Reading a Nanobody Interface on a Ribosomal Protein L7/L12 Domain, One Change at a Time

The target is a Ribosomal protein L7/L12 C-terminal domain-containing protein from Sphingobacteriaceae. In bacteria, L7/L12 forms the ribosome's flexible stalk and helps recruit translation factors. The binder is a nanobody, a single antibody domain that grips with three loops: CDR1, CDR2 and CDR3.

The site poses a mixed chemical problem. One part is greasy, one part is lined with histidines, and one part carries lysines with an acidic residue nearby. A binder has to bury oily surface, satisfy polar groups and manage charge all at once. Everything here, structures and binding effects alike, is computed, and only experiments could confirm it.

Target sequence: MKKIRFTGWKKGVNKIEFIQLLHHNAGISLKEAKQIKDRIVDGEIVEINAKKEAAEYIINQSSNCGFQGEMIEE

Starting nanobody sequence: QVQLVESGGGLVQSGDSLRLSCTASGRTSGILATGWYRQAPGKRRELVADIWSTGSTYYADSVKGRFTISRDNTKDTVYLQMNSLKPEDTAVYYCNAFDIDEEEYYWGKGTQVTVSS

In silico complex, binder last:
């Protein structure tokens, strides 16, 4: 398992696409994914866990959705 | 506020096809995603496929290439076309919808699919 830290977002992002990305690739519920999106939009630093391959994909695709994420070492 | 009714389950032989239907009634304006989960005896419930308000679709690896999810908005109905069925697909299939505004899940009562060898 790897940890992803989301540190920001930019205006004009695709928030729905980000929720979908988390739900399908990090194994979290839609409710949790929406809540994570809301916390990031509100300015919180949010961390999630995912398997290595999923984490790499999530970080890459979250950037395309306008959400800034980085993999961090535990 | 949303009621989901599944239909189309049954007993079939390996290699057969089935089409599941999930019809929604009530207030559907906030539904972000509608999909199918399944639960076999002794196993955890797993996501099989979903379709999003954007039209985007997702499939579990175990069903890719065999199952197709689609939607008819005029009937508030989501379909799961299940081809090349295997005994491993035997489960109760549940329709699920998530309302993003209310942050609520809605579940159908489930429909049994049994695939004999």
């Amino acid at each position: 398992m790897k940890k992803i830290r989301f540190t920001g977002w930019k205006k004009g992002v695709n928030k729905i696409e980000f929720i979908q990305l988390l739900h399908h690739n990090a194994g979290i519920s839609l409710k949790e994914a929406k809540q994570i999106k809301d916390r990031i939009v509100d300015g919180e630093i949010v961390e999630i866990n995912a398997k290595k391959e999923a984490a790499e994909y999530i970080i890459n695709q979250s950037s395309n959705c306008g959400f800034q994420g980085e993999m961090i070492e535990e | 506020q949303v009621q989901l009714v599944e239909s189309g389950g049954g007993l079939v032989q390996s290699g057969d096809s089935l089409r599941l239907s999930c019809t929604a009634s009530g207030r559907t304006s906030g539904i972000l995603a509608t999909g199918w989960y399944r639960q076999a005896p002794g196993k955890r419930r797993e996501l099989v496929a979903d379709i999003w308000s954007t039209g985007s679709t997702y499939y579990a690896d175990s069903v890719k290439g065999r199952f197709t999810i689609s939607r008819d908005n005029t009937k508030d109905t989501v379909y799961l076309q299940m081809n090349s069925l295997k005994p491993e697909d035997t489960a109760v299939y549940y329709c699920n919808a998530f309302d993003i505004d209310e942050e609520e899940y809605y579940w159908g009562k489930g429909t049994q699919v049994t695939v004999s060898s």

Residues are numbered sequentially along each chain as shown, not by an antibody scheme. On the target, Ile16, Ile19, Gln20, His23 and His24 lie on one helical stretch, with Leu30, Lys31, Lys34 and Asp38 on helix beyond a loop that holds Ser29. In the starting model, the binder's Leu32 (CDR1) and Trp52 (CDR2) cover the greasy part, with Trp52 also hydrogen bonding to His24. Asp50 and Tyr58 (CDR2) meet His24, and Ser56 (CDR2) hydrogen bonds to Gln20. In CDR3, Phe98 and Tyr105 sit by Leu30 and Lys31, while Ile100 and Glu103 sit by Lys34. This is the first working design.

1. So here's the deal with the p.Tyr58Leu and p.Glu103Asn mutant: it is predicted to bind the target worse. Tyr58 had packed against His24, and Glu103 had formed a salt bridge with Lys34 and a hydrogen bond to Gln35, despite sitting near the like-charged Asp38. The model can't place either new side chain reliably. One likely factor is that asparagine has no charge to offer Lys34, but the two changes can't be separated. The working design stays as it was.

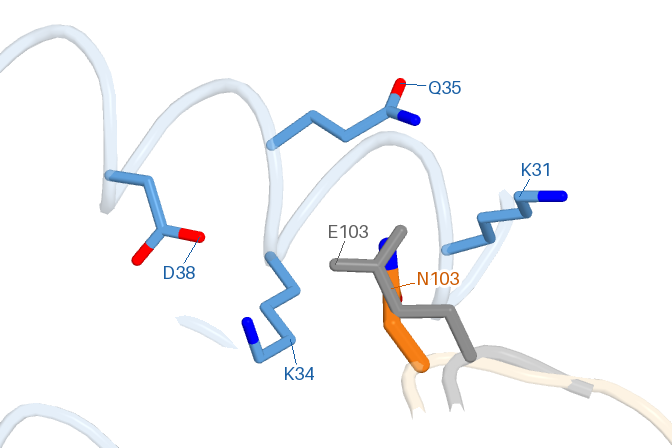
Close-up of p.Glu103Asn near target residues Lys31, Lys34, Gln35 and Asp38, with the old side chain gray, the new one orange and the target's residues blue. Only one of the repeated predictions is pictured each time, with dashes for its possible hydrogen bonds; the text goes by what most predictions agree on, which may be fewer bonds.

2. Per the model, binding after p.Leu32Tyr, p.Asp50Ala and p.Trp52Tyr, relative to the working design, moves downward. Leu32 had rested on Ile16, Asp50 had hydrogen bonded to His24, and Trp52 had spread over Ile16, Ile19, Gln20, His24 and Leu30. None of the replacements settles into a dependable position. Tyrosine is smaller than tryptophan, so less greasy cover at 52 may be part of the story, though three changes share the result. None is kept.

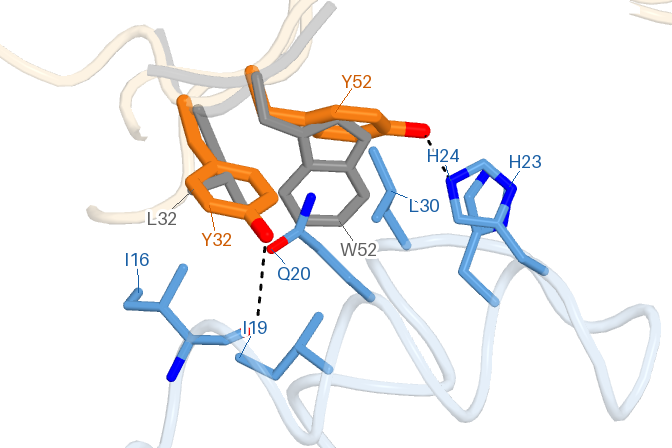
Close-up of p.Trp52Tyr and p.Leu32Tyr near target residues Ile16, Ile19, Gln20, His23, His24 and Leu30.

3. Under the p.Ile100Glu, p.Asp101Glu and p.Glu103Asp mutant, interaction with the target is predicted to be favoured. Glu100 gives up Ile100's packing on Lys34, but its backbone now hydrogen bonds to that lysine. Asp103 keeps the salt bridge to Lys34 while losing the bond to Gln35, and residue 101 has no steady contact before or after. Nearby, Trp52 reaches His23 and Thr54 reaches Ile16. Extra negative charge beside the lysines probably helps, though no single change can claim the gain. All three carry forward into the new working design.

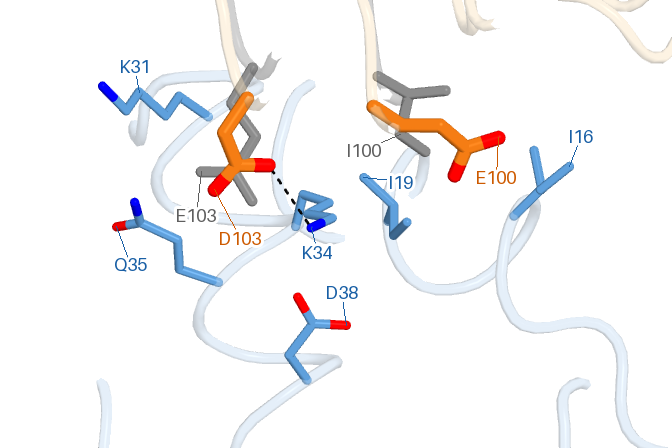
Close-up of p.Glu103Asp and p.Ile100Glu near target residues Ile16, Ile19, Lys31, Lys34, Gln35 and Asp38.

4. So here's the deal with the p.Phe98Trp and p.Tyr105Ala mutant: it is predicted to bind the target far worse. In the working design, Phe98 packs on Leu30, Lys31 and Lys34, while Tyr105's side chain hydrogen bonds to the backbone of Leu30 and Lys31. With both replaced, neither position can be modelled with any assurance. Tryptophan may simply be too large for the space Phe98 fills, but the pairing leaves that open. Both changes are dropped.

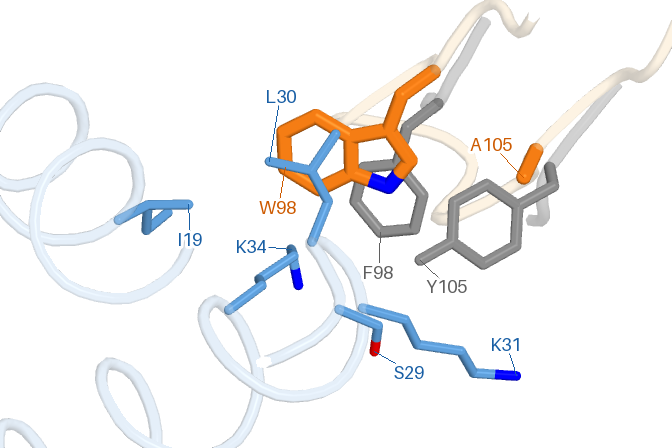
Close-up of p.Phe98Trp and p.Tyr105Ala near target residues Ile19, Ser29, Leu30, Lys31 and Lys34.

5. Per the model, binding after p.Ser53Ile and p.Asp103Glu, relative to the working design, moves neither up nor down. Ser53, in CDR2, only grazes Ile16, whereas Ile53 packs against it. Glu103 holds the salt bridge to Lys34 and regains the hydrogen bond to Gln35, but sits close to Asp38 again. Elsewhere, Trp52 loses His23, Phe98 loses Lys34 and Glu100 loses its backbone bond. The new contacts and the lost ones may roughly cancel. The working design is left unchanged.

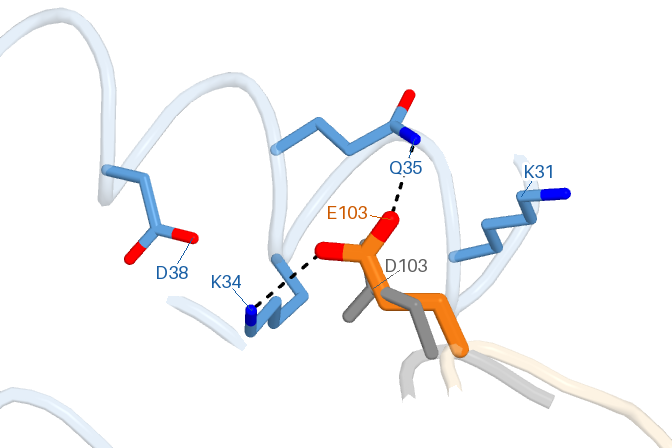
Close-up of p.Asp103Glu near target residues Lys31, Lys34, Gln35 and Asp38.

6. Under the p.Asp50Lys, p.Phe98Trp and p.Tyr105Trp mutant, interaction with the target is predicted to be strongly disfavoured. Asp50 had hydrogen bonded to His24, Phe98 had covered Leu30 and the two lysines, and Tyr105 had bonded to the backbone of Leu30 and Lys31. The model finds no trustworthy arrangement for the three new side chains. Lysine at 50 swaps a negative charge for a positive one on an already lysine-bearing surface, which may contribute. Nothing from this mutant is adopted.

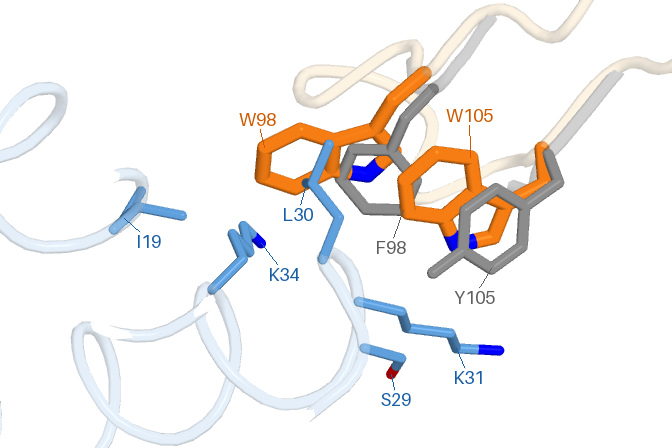
Close-up of p.Phe98Trp and p.Tyr105Trp, with the mutant laid onto the earlier design's pose, near target residues Ile19, Ser29, Leu30, Lys31 and Lys34.

7. So here's the deal with the p.Asp50Glu and p.Ser56Asp mutant: it is predicted to bind the target better. Asp50 had hydrogen bonded to His24 alone, while Glu50 bonds to both His23 and His24. Residue 56 keeps its hydrogen bond to Gln20 with either side chain. Leu32 lets go of Ile19 but stays on Ile16. The longer acid at 50 is a reasonable explanation, since it reaches one more histidine, though Asp56 may also contribute. Both changes join the working design.

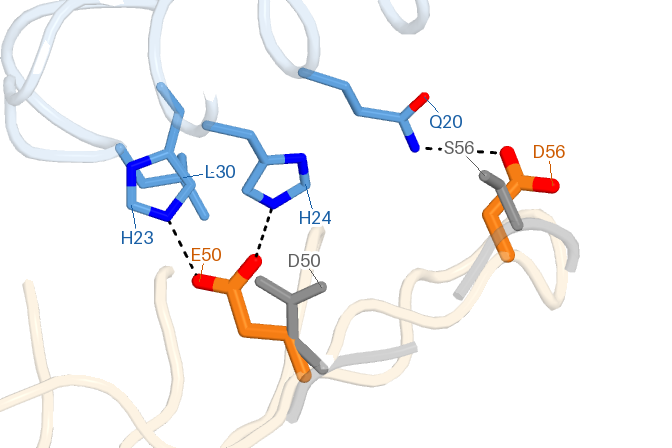
Close-up of p.Asp50Glu and p.Ser56Asp near target residues Gln20, His23, His24 and Leu30.

8. Per the model, binding after p.Leu32Asn and p.Phe98Tyr, relative to the working design, moves sharply downward. Leu32 had packed on Ile16, and Phe98 on Leu30, Lys31 and Lys34. Neither replacement gets a position worth reading contacts from. Both changes add polarity where the binder had offered a purely greasy side chain, which may be the trouble, but the two effects can't be told apart. The working design keeps Leu32 and Phe98.

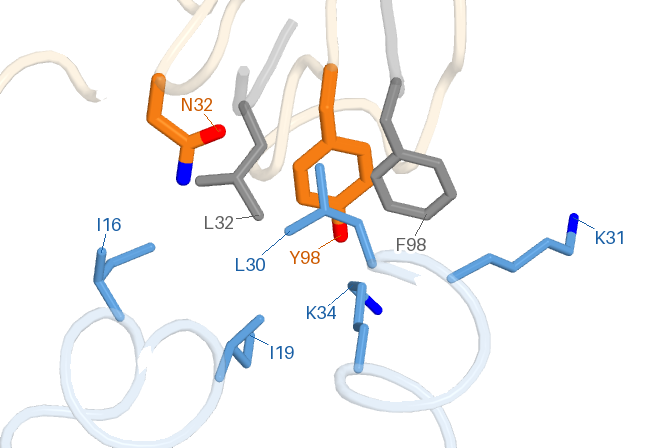
Close-up of p.Phe98Tyr and p.Leu32Asn near target residues Ile16, Ile19, Leu30, Lys31 and Lys34.

9. Under the p.Trp52Lys and p.Tyr105Trp mutant, interaction with the target is predicted to be strongly disfavoured. Trp52 had been the broadest contact in the interface, touching Ile16, Ile19, Gln20, His23, His24 and Leu30. Tyr105 had contributed its hydrogen bonds to the backbone of Leu30 and Lys31. Neither new side chain can be located with confidence. A charged lysine is probably a poor stand-in for a large aromatic ring against isoleucine and leucine, although Trp105 may matter too. Both are set aside.

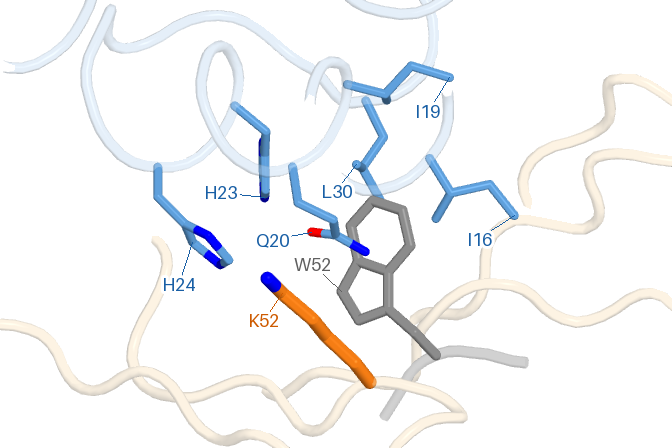
Close-up of p.Trp52Lys near target residues Ile16, Ile19, Gln20, His23, His24 and Leu30.

10. So here's the deal with the p.Leu32Ser and p.Glu100Lys mutant: it is predicted to bind the target far worse. Leu32 had packed on Ile16, and Glu100 had used its backbone to hydrogen bond with Lys34. The model leaves both replacements without a clear placement. Lysine at 100 brings positive charge towards the target's own Lys34, a likely source of repulsion, while serine offers Ile16 much less greasy surface. Their shares can't be split. Neither change is retained.

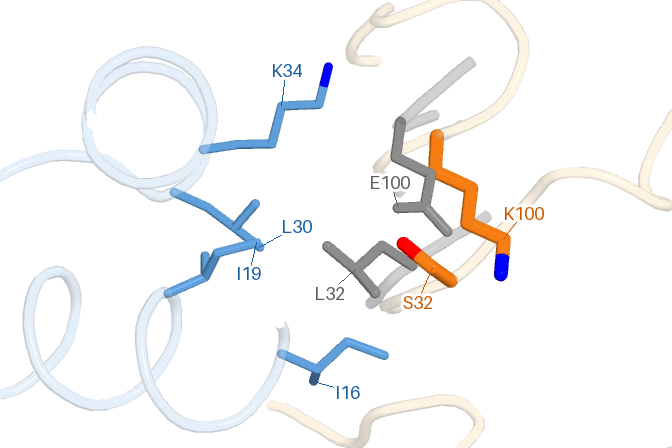
Close-up of p.Leu32Ser and p.Glu100Lys, with the mutant laid onto the earlier design's pose, near target residues Ile16, Ile19, Leu30 and Lys34.

11. Per the model, binding after p.Leu32Glu and p.Glu50Tyr, relative to the working design, moves sharply downward. Leu32 had covered Ile16, and Glu50 had hydrogen bonded to His23 and His24. Where the new side chains would go is unclear. A charged glutamate is likely to be unwelcome against isoleucine, and tyrosine at 50 takes away the negative charge facing the histidines. Either could weigh on the result. The working design does not change.

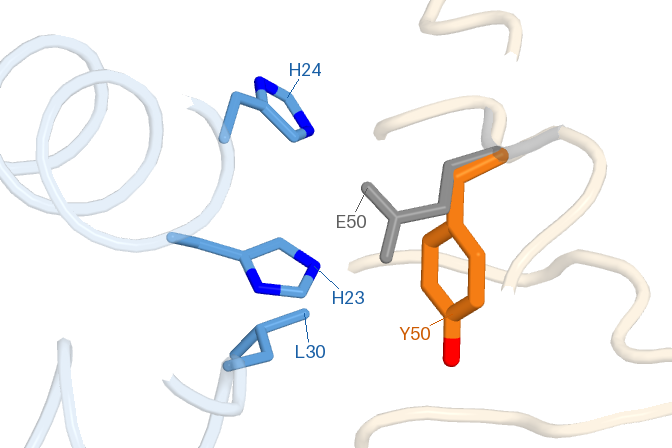
Close-up of p.Glu50Tyr, with the mutant laid onto the earlier design's pose, near target residues His23, His24 and Leu30.

12. Under the p.Ser29Phe, p.Glu50Asp and p.Asp56Ser mutant, interaction with the target is predicted to be strongly disfavoured. Asp50 bonds only to His24, losing His23, while Ser56 still bonds to Gln20. The binder's residue 29, in CDR1, has no steady target contact as serine or phenylalanine, and Tyr105 gains packing on Leu30. The shorter acid's lost reach fits the direction of the result, but the contacts don't account for so large a drop. None of the three is kept.

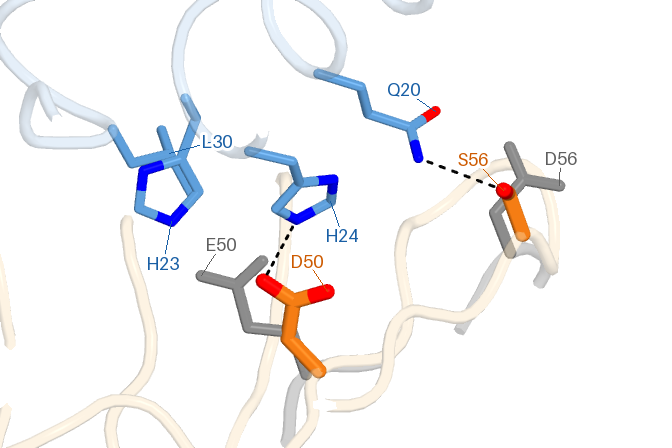
Close-up of p.Glu50Asp and p.Asp56Ser near target residues Gln20, His23, His24 and Leu30.

13. So here's the deal with the p.Glu50Gln, p.Asp56Val and p.Tyr58Thr mutant: it is predicted to bind the target far worse. The working design has Glu50 bonded to His23 and His24, Asp56 bonded to Gln20, and Tyr58 packed on His24. All three replacements are too uncertain in the model to interpret. Together they remove two negative charges and an aromatic ring from the polar side of the site, which plausibly hurts, but no one change can be singled out. All three are discarded.

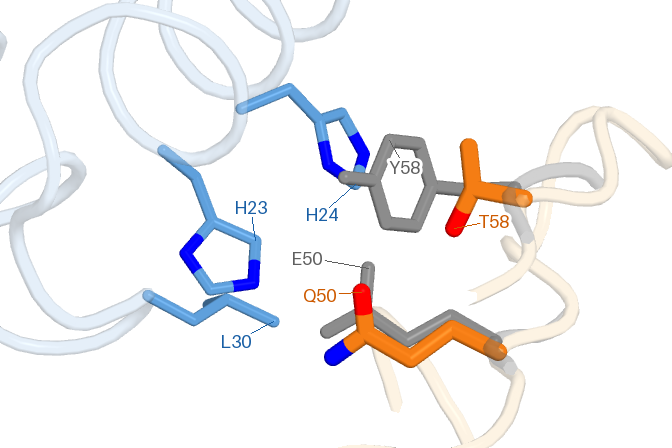
Close-up of p.Glu50Gln and p.Tyr58Thr near target residues His23, His24 and Leu30.

14. Per the model, binding after p.Trp52Ile and p.Tyr105Asn, relative to the working design, moves sharply downward. Trp52 had spanned Ile16, Ile19, Gln20, His23, His24 and Leu30, and Tyr105 had bonded to the backbone of Leu30 and Lys31. The model offers no firm position for either new residue. Isoleucine is greasy but much smaller than tryptophan, so it probably can't cover the same area. Asn105 could also contribute. The working design holds on to both original residues.

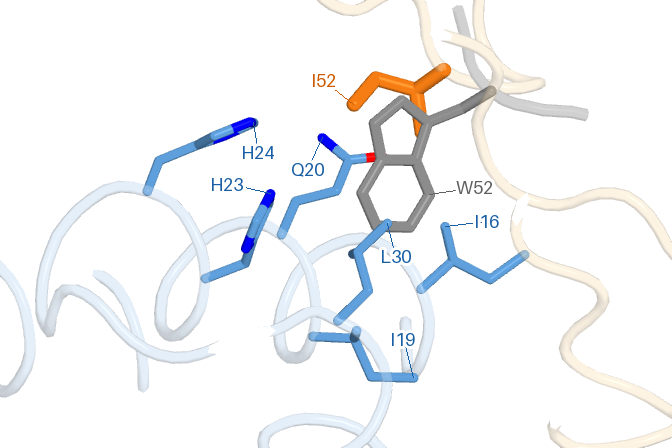
Close-up of p.Trp52Ile near target residues Ile16, Ile19, Gln20, His23, His24 and Leu30.

15. Under the p.Thr57Leu and p.Tyr105Glu mutant, interaction with the target is predicted to be favoured. That is hard to read from the contacts. Tyr105 gives up its hydrogen bonds to the backbone of Leu30 and Lys31 along with its packing on Lys31, and Glu105 only brushes the target's Ser29. Residue 57, in CDR2, has no steady contact either way. Another negative charge in the neighbourhood of the lysines may help at a distance, but that is a guess. Both changes enter the working design.

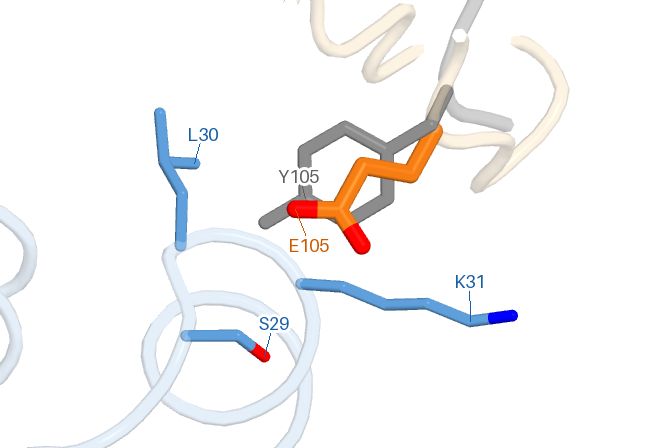
Close-up of p.Tyr105Glu near target residues Ser29, Leu30 and Lys31.

16. So here's the deal with the p.Thr54Ser and p.Tyr58Leu mutant: it is predicted to bind the target far worse. Thr54, in CDR2, had packed on Ile16, and Tyr58 on His24. Neither replacement can be placed securely. Leucine at 58 loses the aromatic ring that faced the histidine, and serine at 54 lacks threonine's methyl group; either loss may matter, and the pairing hides which matters more. The working design keeps Thr54 and Tyr58.

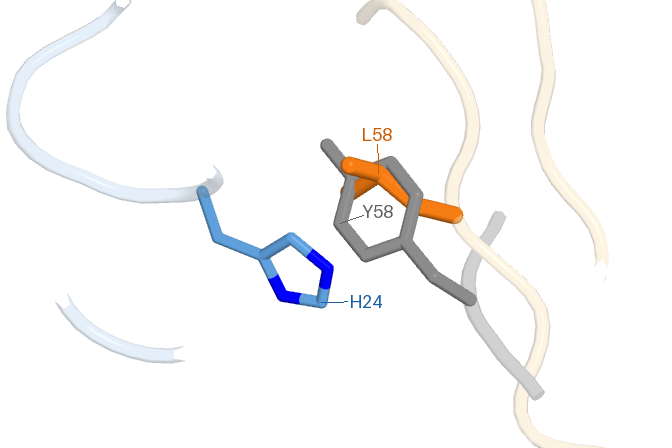
Close-up of p.Tyr58Leu near target residue His24.

17. Per the model, binding after p.Trp52Met and p.Asp103Trp, relative to the working design, moves sharply downward. Here the new contacts are readable. Met52 touches only Gln20 and His24, where Trp52 had also covered Ile16, Ile19 and Leu30. Trp103 still packs on Lys34 but loses Asp103's salt bridge to it and the backbone hydrogen bond to Lys31. Glu104 picks up a salt bridge with Lys31, while Phe98 loses Lys34. Less greasy cover and a lost charge pair probably both count. Neither change is taken up.

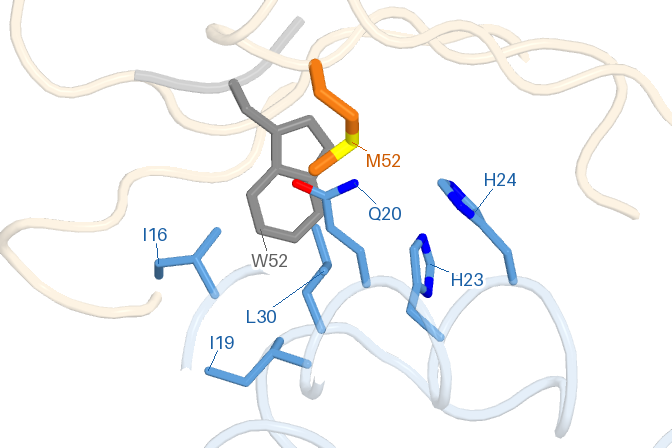
Close-up of p.Trp52Met near target residues Ile16, Ile19, Gln20, His23, His24 and Leu30.

18. Under the p.Trp52Thr and p.Asp56Gln mutant, interaction with the target is predicted to be strongly disfavoured. Trp52 had packed on Ile16, Ile19, Gln20, His24 and Leu30, and Asp56 had hydrogen bonded to Gln20. The model can't settle either replacement. Threonine is far smaller than tryptophan and has no aromatic ring, so lost cover is the likeliest contributor, with Gln56's part unknown. The working design stands.

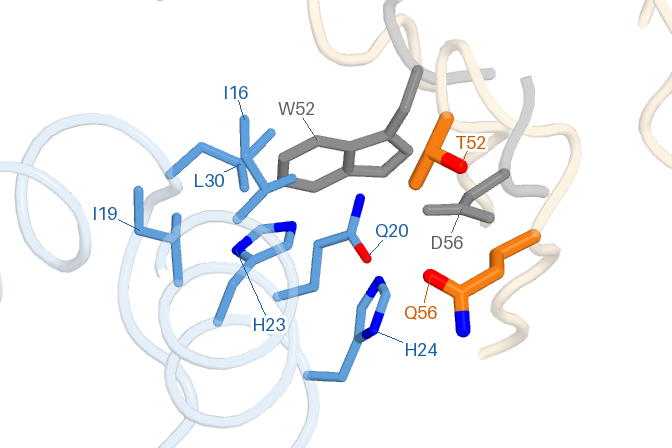
Close-up of p.Trp52Thr and p.Asp56Gln near target residues Ile16, Ile19, Gln20, His23, His24 and Leu30.

The overall best is therefore the mutant that brought in p.Thr57Leu and p.Tyr105Glu, on top of p.Asp50Glu, p.Ser56Asp, p.Ile100Glu, p.Asp101Glu and p.Glu103Asp. It is predicted to bind far better than the starting nanobody, and its interface is modelled with confidence.

Final nanobody sequence: QVQLVESGGGLVQSGDSLRLSCTASGRTSGILATGWYRQAPGKRRELVAEIWSTGDLYYADSVKGRFTISRDNTKDTVYLQMNSLKPEDTAVYYCNAFDEEEDEEYWGKGTQVTVSS

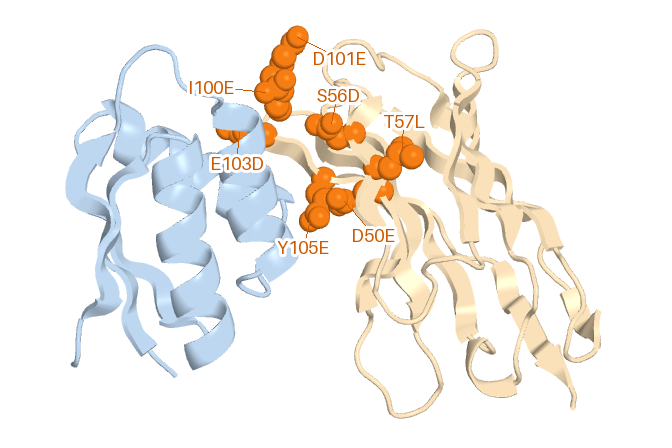
The whole final complex, with the target in pale blue, the binder in pale orange and the side chains that differ from the start shown as orange spheres.

So what does this target want from a binder? The predictions favor a large aromatic anchor at 52, where tryptophan covers Ile16, Ile19 and Leu30; tyrosine, lysine, isoleucine, methionine and threonine all came with losses. They favor leucine at 32 against Ile16, and phenylalanine at 98 over Leu30 and the lysines. Polar or charged side chains at 32 are best avoided, as are tryptophan and tyrosine at 98. Each of these swaps was tried alongside others, so the pattern is stronger than any single case.

On the histidine side, the predictions favor glutamate at 50, long enough to reach both His23 and His24, and tyrosine at 58 against His24. At 56, aspartate sits in the best design, but serine makes the same bond to Gln20, so its own benefit is unproven. Threonine at 54 looks worth keeping, on thinner evidence.

On the lysine side, the predictions favor an acid at 103 to pair with Lys34, with aspartate and glutamate seeming close to interchangeable. Glutamate at 100 suits the same neighbourhood, and lysine there is a poor bet. Position 105 is the puzzle: glutamate arrived with a gain despite giving up tyrosine's contacts, while alanine, tryptophan and asparagine arrived with losses. The benefits of glutamate at 101 and leucine at 57 remain unresolved, since neither touches the target steadily. In short, cover the greasy patch with large, oily side chains, face the histidines and lysines with acids, and avoid adding positive charge.